Mutating a nanobody against the copper binding protein CusF

An arginine, long and positively charged, sits among the strands of the site on CusF, a copper binding protein from Alphaproteobacteria. The same surface offers aliphatic side chains, prolines, glutamines and lysine. The binder is a 119-residue nanobody. All structures and binding changes here are computed predictions, not experimental observations.

Target sequence: MLRIATLLIFLATPLAAHEPGIGPNGGMRVDASPYRVELVPSGTVVNVYVTMDDESAVDTLTMTGTAILLIGGKPVRAPLAPTTPGVLSADTGVEIPADVKGAIQITGADGKTVQAKF

Starting nanobody: QVQLQESGGGLVQAGGSLRLSCAASERPVSDYTMGWYRQAPGKEREFVATILEDGFTMYADSVKGRFTISRDNAKNTVYLQMNSLKPEDTAVYYCAATEPGGYDGPDYWGQGTQVTVSS

Folding the sequences together gives this model.
Amino acid sequence: MLRIATLLIFLATPLAAHEPGIGPNGGMRVDASPYRVELVPSGTVVNVYVTMDDESAVDTLTMTGTAILLIGGKPVRAPLAPTTPGVLSADTGVEIPADVKGAIQITGADGKTVQAKF
Amino acid sequence: QVQLQESGGGLVQAGGSLRLSCAASERPVSDYTMGWYRQAPGKEREFVATILEDGFTMYADSVKGRFTISRDNAKNTVYLQMNSLKPEDTAVYYCAATEPGGYDGPDYWGQGTQVTVSS
């Protein structure tokens, strides 16, 4: 008897490894290979947490970036700068919605720029 | 520095379509974040759409679903396809370019093309 037809066959599709979700700091986290990028708005400041795909640490002191956030129906661009290890931050000067949409552009030490879409 | 020239504006009835073009010269459009902005009489210039260097697009809520920005690098041209036009879309439309890493709004502007939507 097979009892097991259940197997999981239909459940066995691996959940998408790149599915966005809530990150460890409470923000939306997405893949932007080779990084994982988590967007955490706090008042007028956006904090961007960056790790490698495998969760290893990233030296954000060697990185630059730009936040491009849709606030009040228009793109607000703000420069990202390192603030604490693994974090790039920008002050947009305006209150940021918790569910803000936009893009984070980050350029690593190798000069390559990647974008994280939110 | 890049130079931008818009074309394709005109008069169209509500519900109609137009395609705007932004021809660039001196520098490739792929070096910039490209965008479309518009200004109606008596109003401030407002964001319409942008296409980032890697092709990611964002739209103002008022045009999402009706307008599409695109880029043809071989022709060094950016387009705005405008469908389901409404009288409130009446404005001068500007093409704009932002340097990589720019955070203070667009650096270069075209001269604008008039779009008029009649009811």

Numbering is sequential along each chain, not by an antibody scheme. Mutations are always in the binder, and each round is built on and compared with the reference, the best design so far.

Round 1 combines p.Glu53Lys, p.Asp54Arg and p.Met58Tyr in CDR2. Glu53 grazes target Gln105, Asp54 hydrogen-bonds to target Gln115, and Met58 rests on target Ile68, Leu70 and Gly102. Predicted binding is weaker, and no reliable pose emerges. Either the charge reversals or the bulky ring could be responsible.

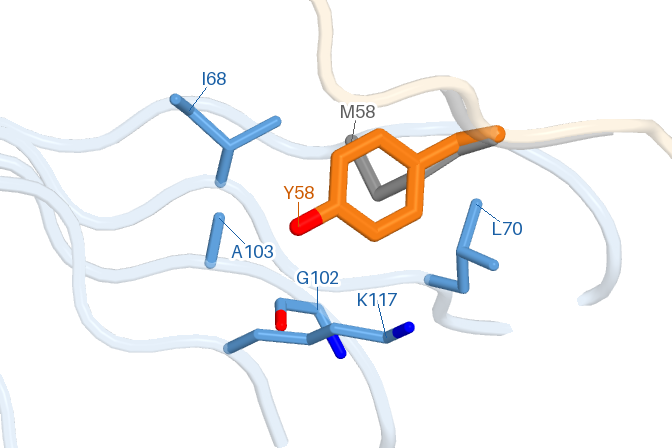
The p.Met58Tyr variant laid onto the earlier pose, old side chain gray and new orange, with target residues including Ile68 and Leu70 in blue. Only one of the repeated predictions is pictured each time, with dashes for its possible hydrogen bonds; the discussion ignores those that don't recur across predictions.

Round 2 pairs p.Leu52His with p.Phe56Asp. Leu52 lightly touches target Ile68, Ala103, Gln105 and Gln115, while Phe56 lies against target Ala103 and Lys117. The variant ranks worse. It cannot be placed confidently, perhaps because CDR2 gives up nonpolar surface.

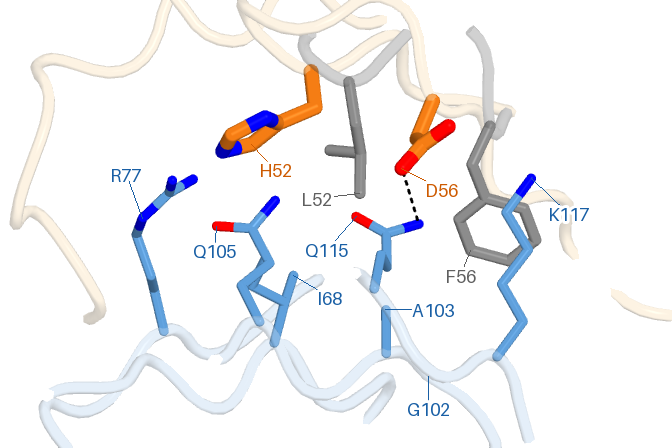
Mutations p.Phe56Asp and p.Leu52His near target Ile68, Ala103 and Lys117.

Round 3 makes p.Asp54Leu, at the hydrogen bond to target Gln115, and p.Tyr103Val, where CDR3 covers target Arg77, Ala78 and Pro79. Predicted affinity rises, and both mutations are kept. Leu54 spans target Thr113, Val114 and Gln115, Val103 retains Ala78 and Pro79, and binder Thr98 now meets Arg77. Broader packing may repay the lost bond, though neither mutation is tested alone.

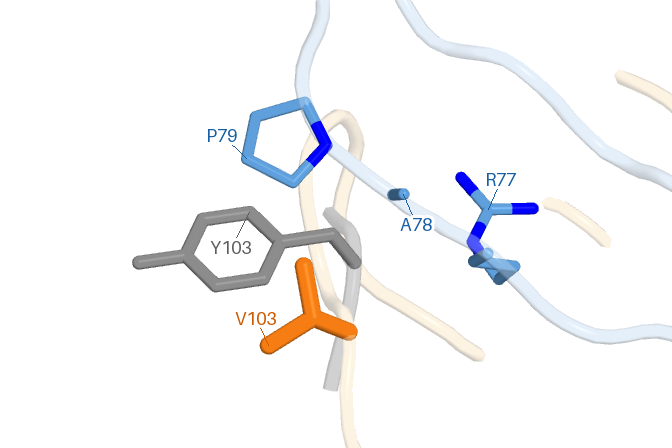
Mutation p.Tyr103Val beside target Arg77, Ala78 and Pro79.

Round 4, p.Glu99Asp, shortens a CDR3 residue that only brushes target Arg77. It ranks about the same and is not kept. The contact stays marginal and the charge is conserved, which probably explains the tolerance.

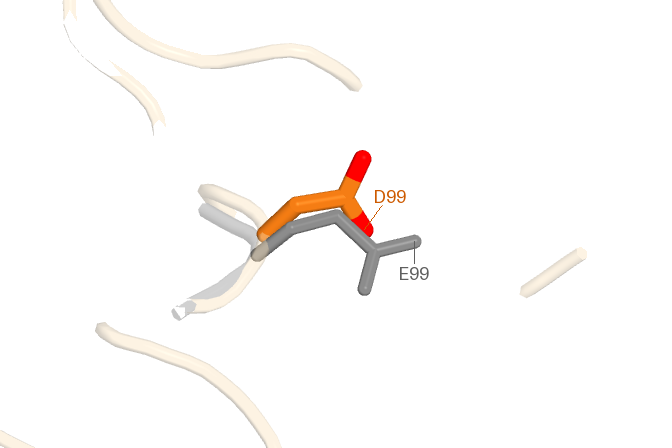
Mutation p.Glu99Asp, with no target residue close enough to draw.

Round 5 brings p.Glu53Thr and p.Gly102Ser. Glu53 skims target Gln105, and the backbone of binder Gly102 hydrogen-bonds to target Arg77. The result is a predicted loss. Ser102 keeps that bond and Thr53 skims both Gln105 and Gln115, so the contacts offer no clear explanation.

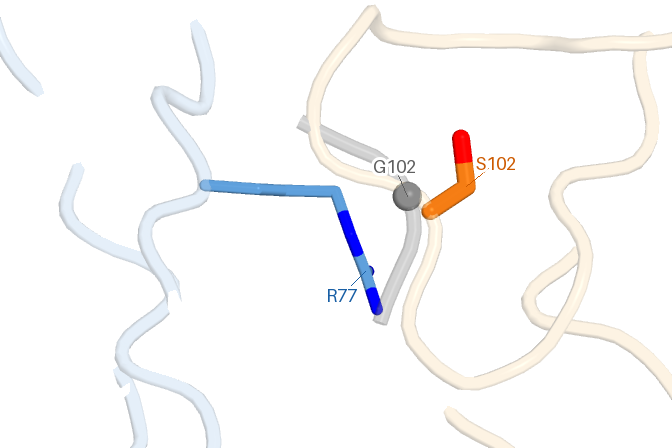
Mutation p.Gly102Ser next to target Arg77.

Round 6 enlarges two CDR3 residues with p.Gly102Trp and p.Val103Met. The glycine bonds to target Arg77, and the valine sits on target Ala78 and Pro79. The pair underperforms in silico. The backbone bond survives and Met103 also reaches Arg77, but binder Thr98 loses that arginine, possibly through crowding.

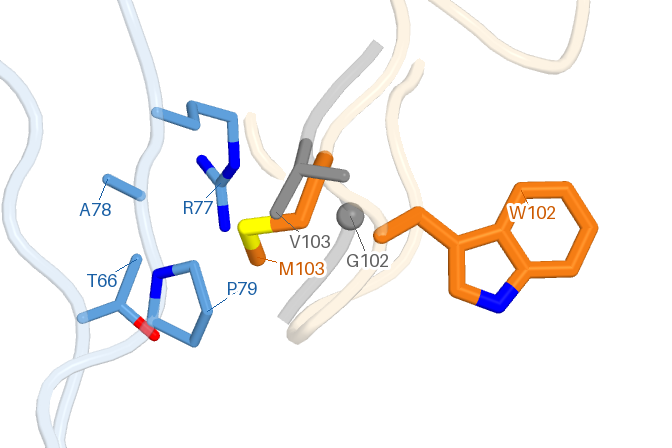
Mutations p.Val103Met and p.Gly102Trp with target Thr66, Arg77, Ala78 and Pro79.

Round 7 introduces p.Leu54Ser and p.Phe56Asn. Leu54 lies along target Thr113 to Gln115, and Phe56 covers target Gly102, Ala103 and Lys117. Predicted affinity falls. Ser54 and binder Glu53 gain hydrogen bonds to target Gln115 and Gln105 respectively, but the mutated residues now pack against only Gln115 and Lys117. Polar groups must shed water to bond, and here the bonds apparently cannot replace nonpolar contact.

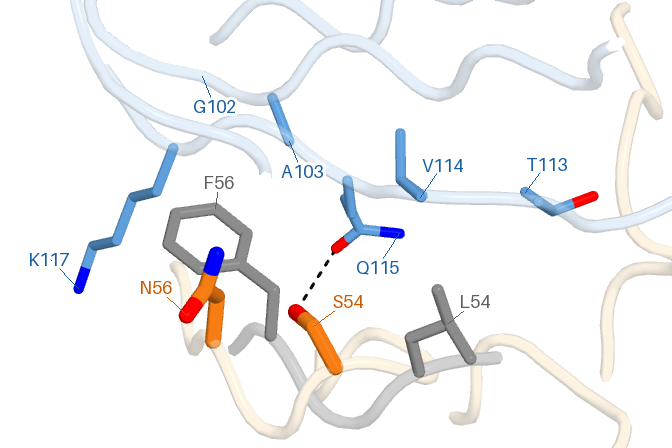
Mutations p.Phe56Asn and p.Leu54Ser near target Ala103, Gln115 and Lys117.

Round 8 tests p.Thr33Trp in CDR1, where the threonine hydrogen-bonds to target Arg77. Predicted binding weakens. Trp33 contacts target Thr66, Ile68 and Arg77 without that bond, while binder Gly102 loses its own bond to Arg77 and Leu54 leaves target Val114. The large ring probably shifts the neighbouring loops.

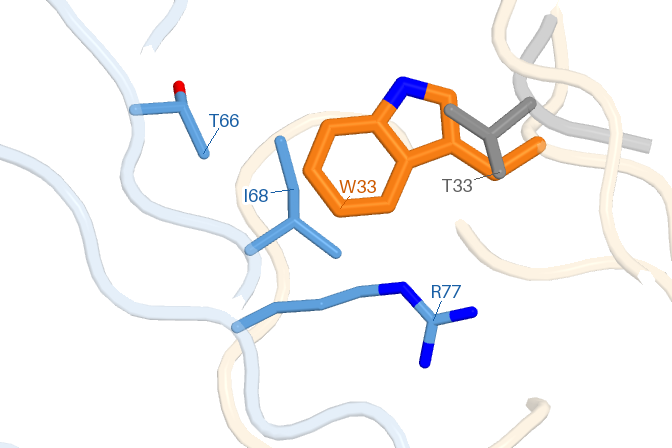
Mutation p.Thr33Trp among target Thr66, Ile68 and Arg77.

Round 9, p.Phe56Ile, replaces the ring lying on target Gly102, Ala103 and Lys117. The predicted gain is large, and this becomes the reference. Ile56 follows target Gln115, Ala116 and Lys117. Binder Leu52 now packs against Gln115, and binder Leu54 and Thr57 form backbone hydrogen bonds to Gln115 and Lys117 respectively. The smaller, branched side chain seems to let CDR2 settle along this strand.

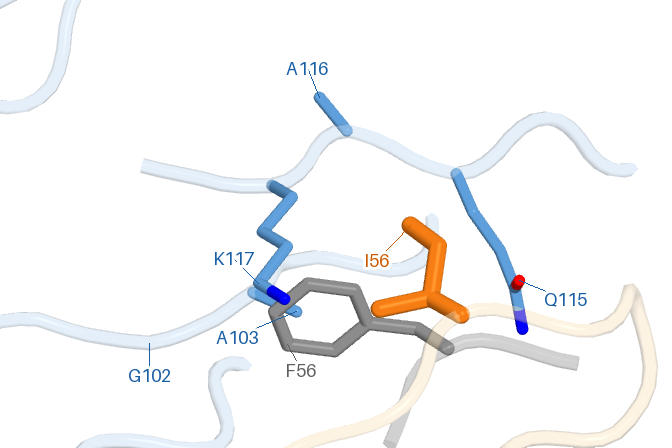
Mutation p.Phe56Ile with target Ala103, Gln115, Ala116 and Lys117.

Round 10 applies p.Glu53Asn to a residue in faint contact with target Gln105 and Gln115. The design ranks worse. Asn53 hydrogen-bonds to Gln115, but binder Leu54 loses its backbone bond there, which suggests a poor exchange.

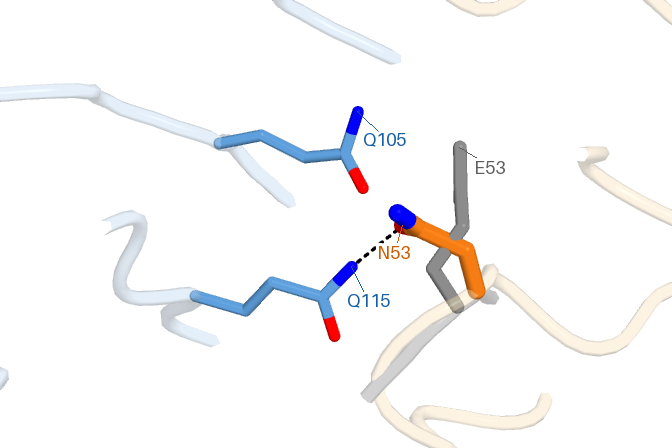
Mutation p.Glu53Asn beside target Gln105 and Gln115.

Round 11 combines p.Met58Phe, p.Thr98Glu and p.Gly101Thr. Met58 nestles against target Ile68, Leu70, Gly102 and Ala103, Thr98 leans on target Arg77, and Gly101 grazes target Thr66 and Arg77. Predicted affinity falls sharply. Phe58 trades Ile68 for target Lys117, and Glu98 and Thr101 hardly reach Arg77, although binder Pro100 gains a backbone bond to it. The ring may fit poorly, but its effect is not isolated.

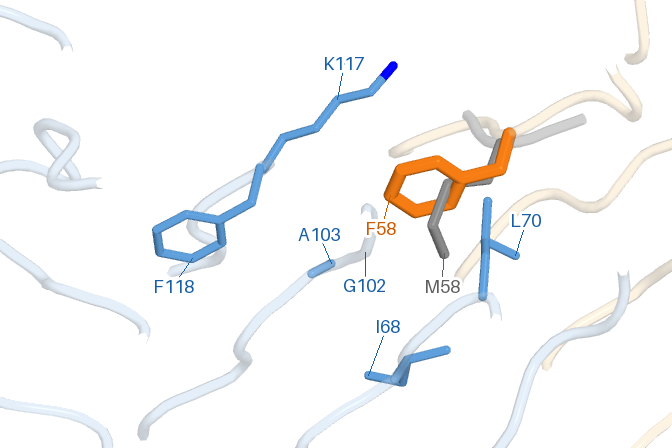
Mutation p.Met58Phe near target Ile68, Leu70 and Lys117.

Round 12 makes p.Leu54Ile, p.Ile56Val and p.Gly101Ser. Leu54 and Ile56 together cover target Thr113 through Lys117, and Gly101 skims target Thr66 and Arg77. Predicted binding is much weaker. Ile54 and Val56 both make backbone bonds to target Gln115, but their packing shrinks to that residue and, for Ile54, target Gln105. Ser101 has no lasting contact, and binder Met58 loses target Ala103. Exact shape seems to matter even among aliphatic residues.

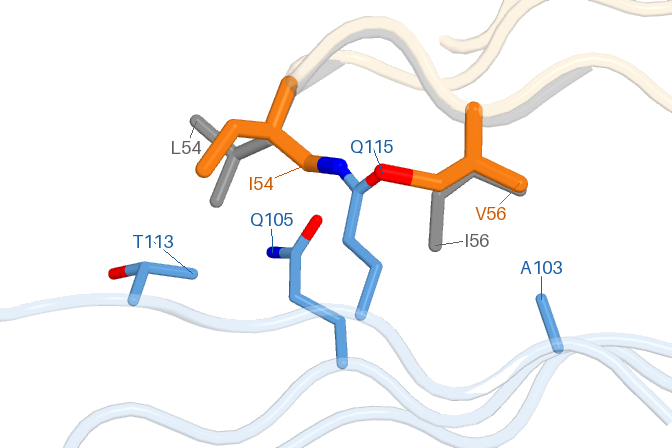
Mutations p.Leu54Ile and p.Ile56Val near target Gln105 and Gln115, with the old binder laid onto the new pose.

Round 13 isolates p.Thr98Glu, at the threonine resting on target Arg77. It underperforms in silico. Despite its opposite charge, Glu98 scarcely meets the arginine, and binder Gly102 loses its backbone bond there, which likely adds to the cost.

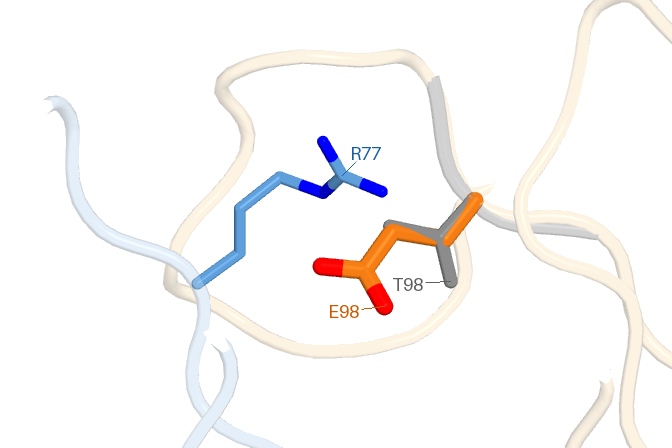
Mutation p.Thr98Glu by target Arg77, with the old binder laid onto the new pose.

Round 14, p.Met58Thr, shortens the side chain touching target Ile68, Leu70, Gly102 and Ala103. A large predicted loss follows, with no dependable pose. Threonine is probably too short or too polar for this patch.

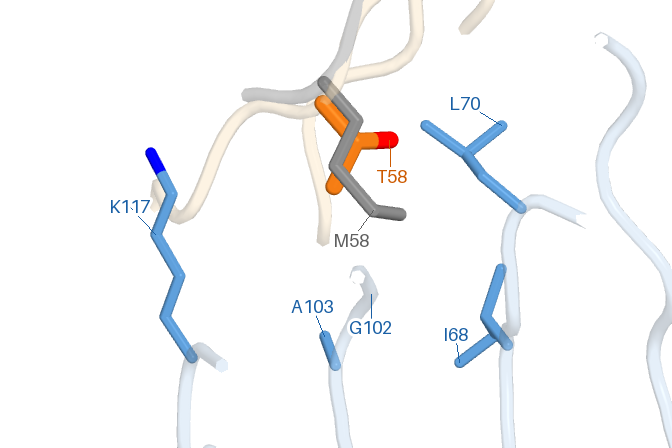
Mutation p.Met58Thr with target Ile68, Leu70 and Ala103.

Round 15 tries p.Met58Leu against the same patch. Predicted affinity is essentially unchanged, so methionine stays. Leu58 contacts target Leu70, Gly102 and Lys117, apparently an adequate nonpolar substitute.

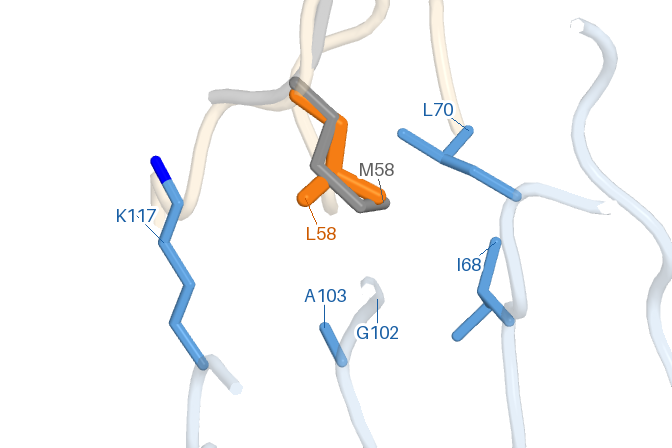
Mutation p.Met58Leu with target Leu70, Gly102 and Lys117.

Round 16 joins p.Met58Leu, p.Thr98Glu and p.Asp107Lys. Met58 occupies its nonpolar patch, Thr98 touches target Arg77, and Asp107 in CDR3 has no stable target partner. Predicted binding is stronger, and all three are carried forward. Glu98 now forms a salt bridge with Arg77, and Leu58 meets target Gly102 and Lys117. Binder Leu52 gains target Ile68, and Gly101 makes a backbone bond to target Thr66. Binder Phe47 loses target Lys74, and binder Gly102 its bond to Arg77. Since Leu58 alone is neutral and Glu98 alone unfavorable, the gain appears to need Lys107 or the combination. Lys107 has no steady target contact, so it might act through loop shape or charge.

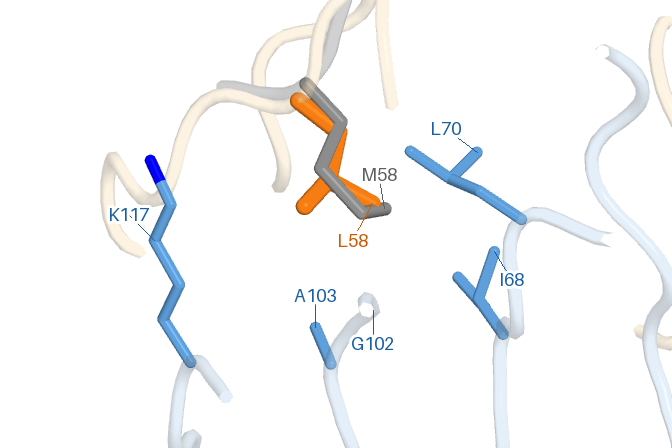
Mutation p.Met58Leu amid target Ile68, Gly102 and Lys117.

Round 17 pairs p.Gly102Ser with p.Asp104Glu. Binder Gly102 now only brushes target Thr66 and Arg77, and Asp104 makes no persistent contact. The variant ranks level with the reference and is not adopted. Contacts at both positions are unchanged, consistent with peripheral roles.

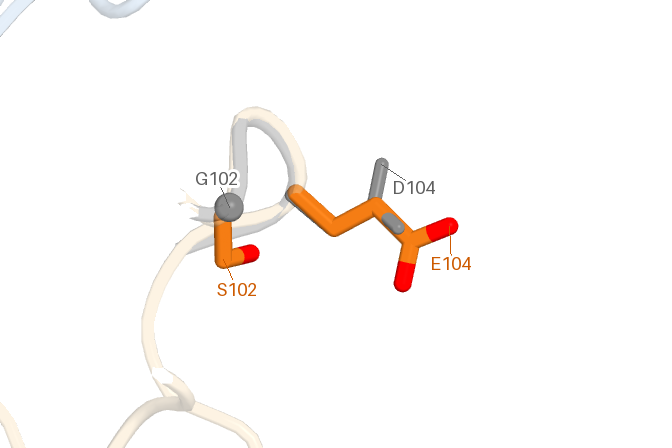
Mutations p.Gly102Ser and p.Asp104Glu, with no target residue near enough to draw.

Round 18, p.Ile56Tyr, alters the residue lying along target Gln115, Ala116 and Lys117. Predicted affinity falls steeply. Tyr56 touches the same residues, so contacts alone do not explain this, though an aromatic ring may sit less snugly, as phenylalanine seemed to.

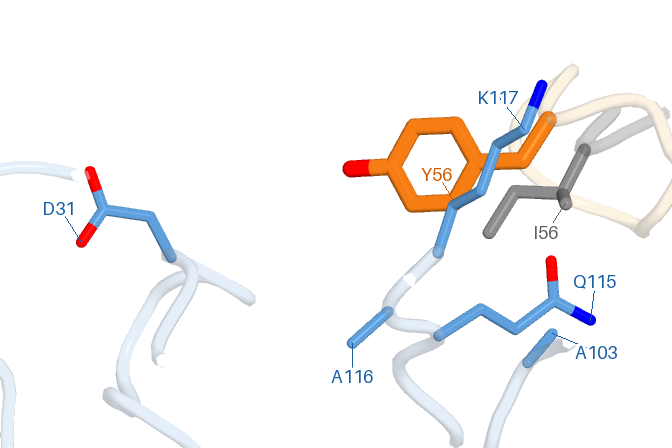
Mutation p.Ile56Tyr against target Gln115, Ala116 and Lys117.

The best design is that of round 16, carrying p.Asp54Leu, p.Phe56Ile, p.Met58Leu, p.Thr98Glu, p.Tyr103Val and p.Asp107Lys. It ranks far better than the start, and its interface is predicted with confidence.

Final nanobody: QVQLQESGGGLVQAGGSLRLSCAASERPVSDYTMGWYRQAPGKEREFVATILELGITLYADSVKGRFTISRDNAKNTVYLQMNSLKPEDTAVYYCAAEEPGGVDGPKYWGQGTQVTVSS

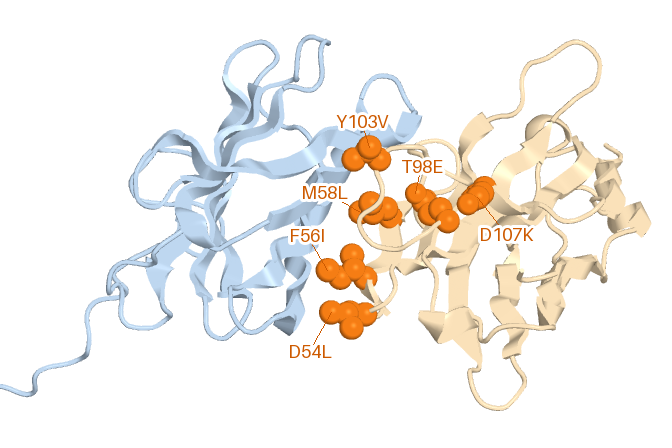
The final complex, target pale blue and binder pale orange, with side chains that differ from the start as orange spheres.

The predictions favor an aliphatic CDR2 laid along target Thr113 to Lys117 and secured by backbone hydrogen bonds. Isoleucine at binder position 56 has the clearest support, accompanied by leucine at 52 and 54 and methionine or leucine at 58. In CDR3, the favored design places Val103 on target Ala78 and Pro79 and pairs Glu98 with target Arg77, a salt bridge seen only alongside binder Leu58 and Lys107.

The predictions disfavor aromatic rings at binder position 56, threonine at 58, tryptophan at 33 and asparagine at 53. Combined mutations also argue, less directly, against polar residues at 54 and 56 and against reshaping that pair to isoleucine and valine. A new side-chain contact that costs an existing backbone bond is often a poor trade in these models.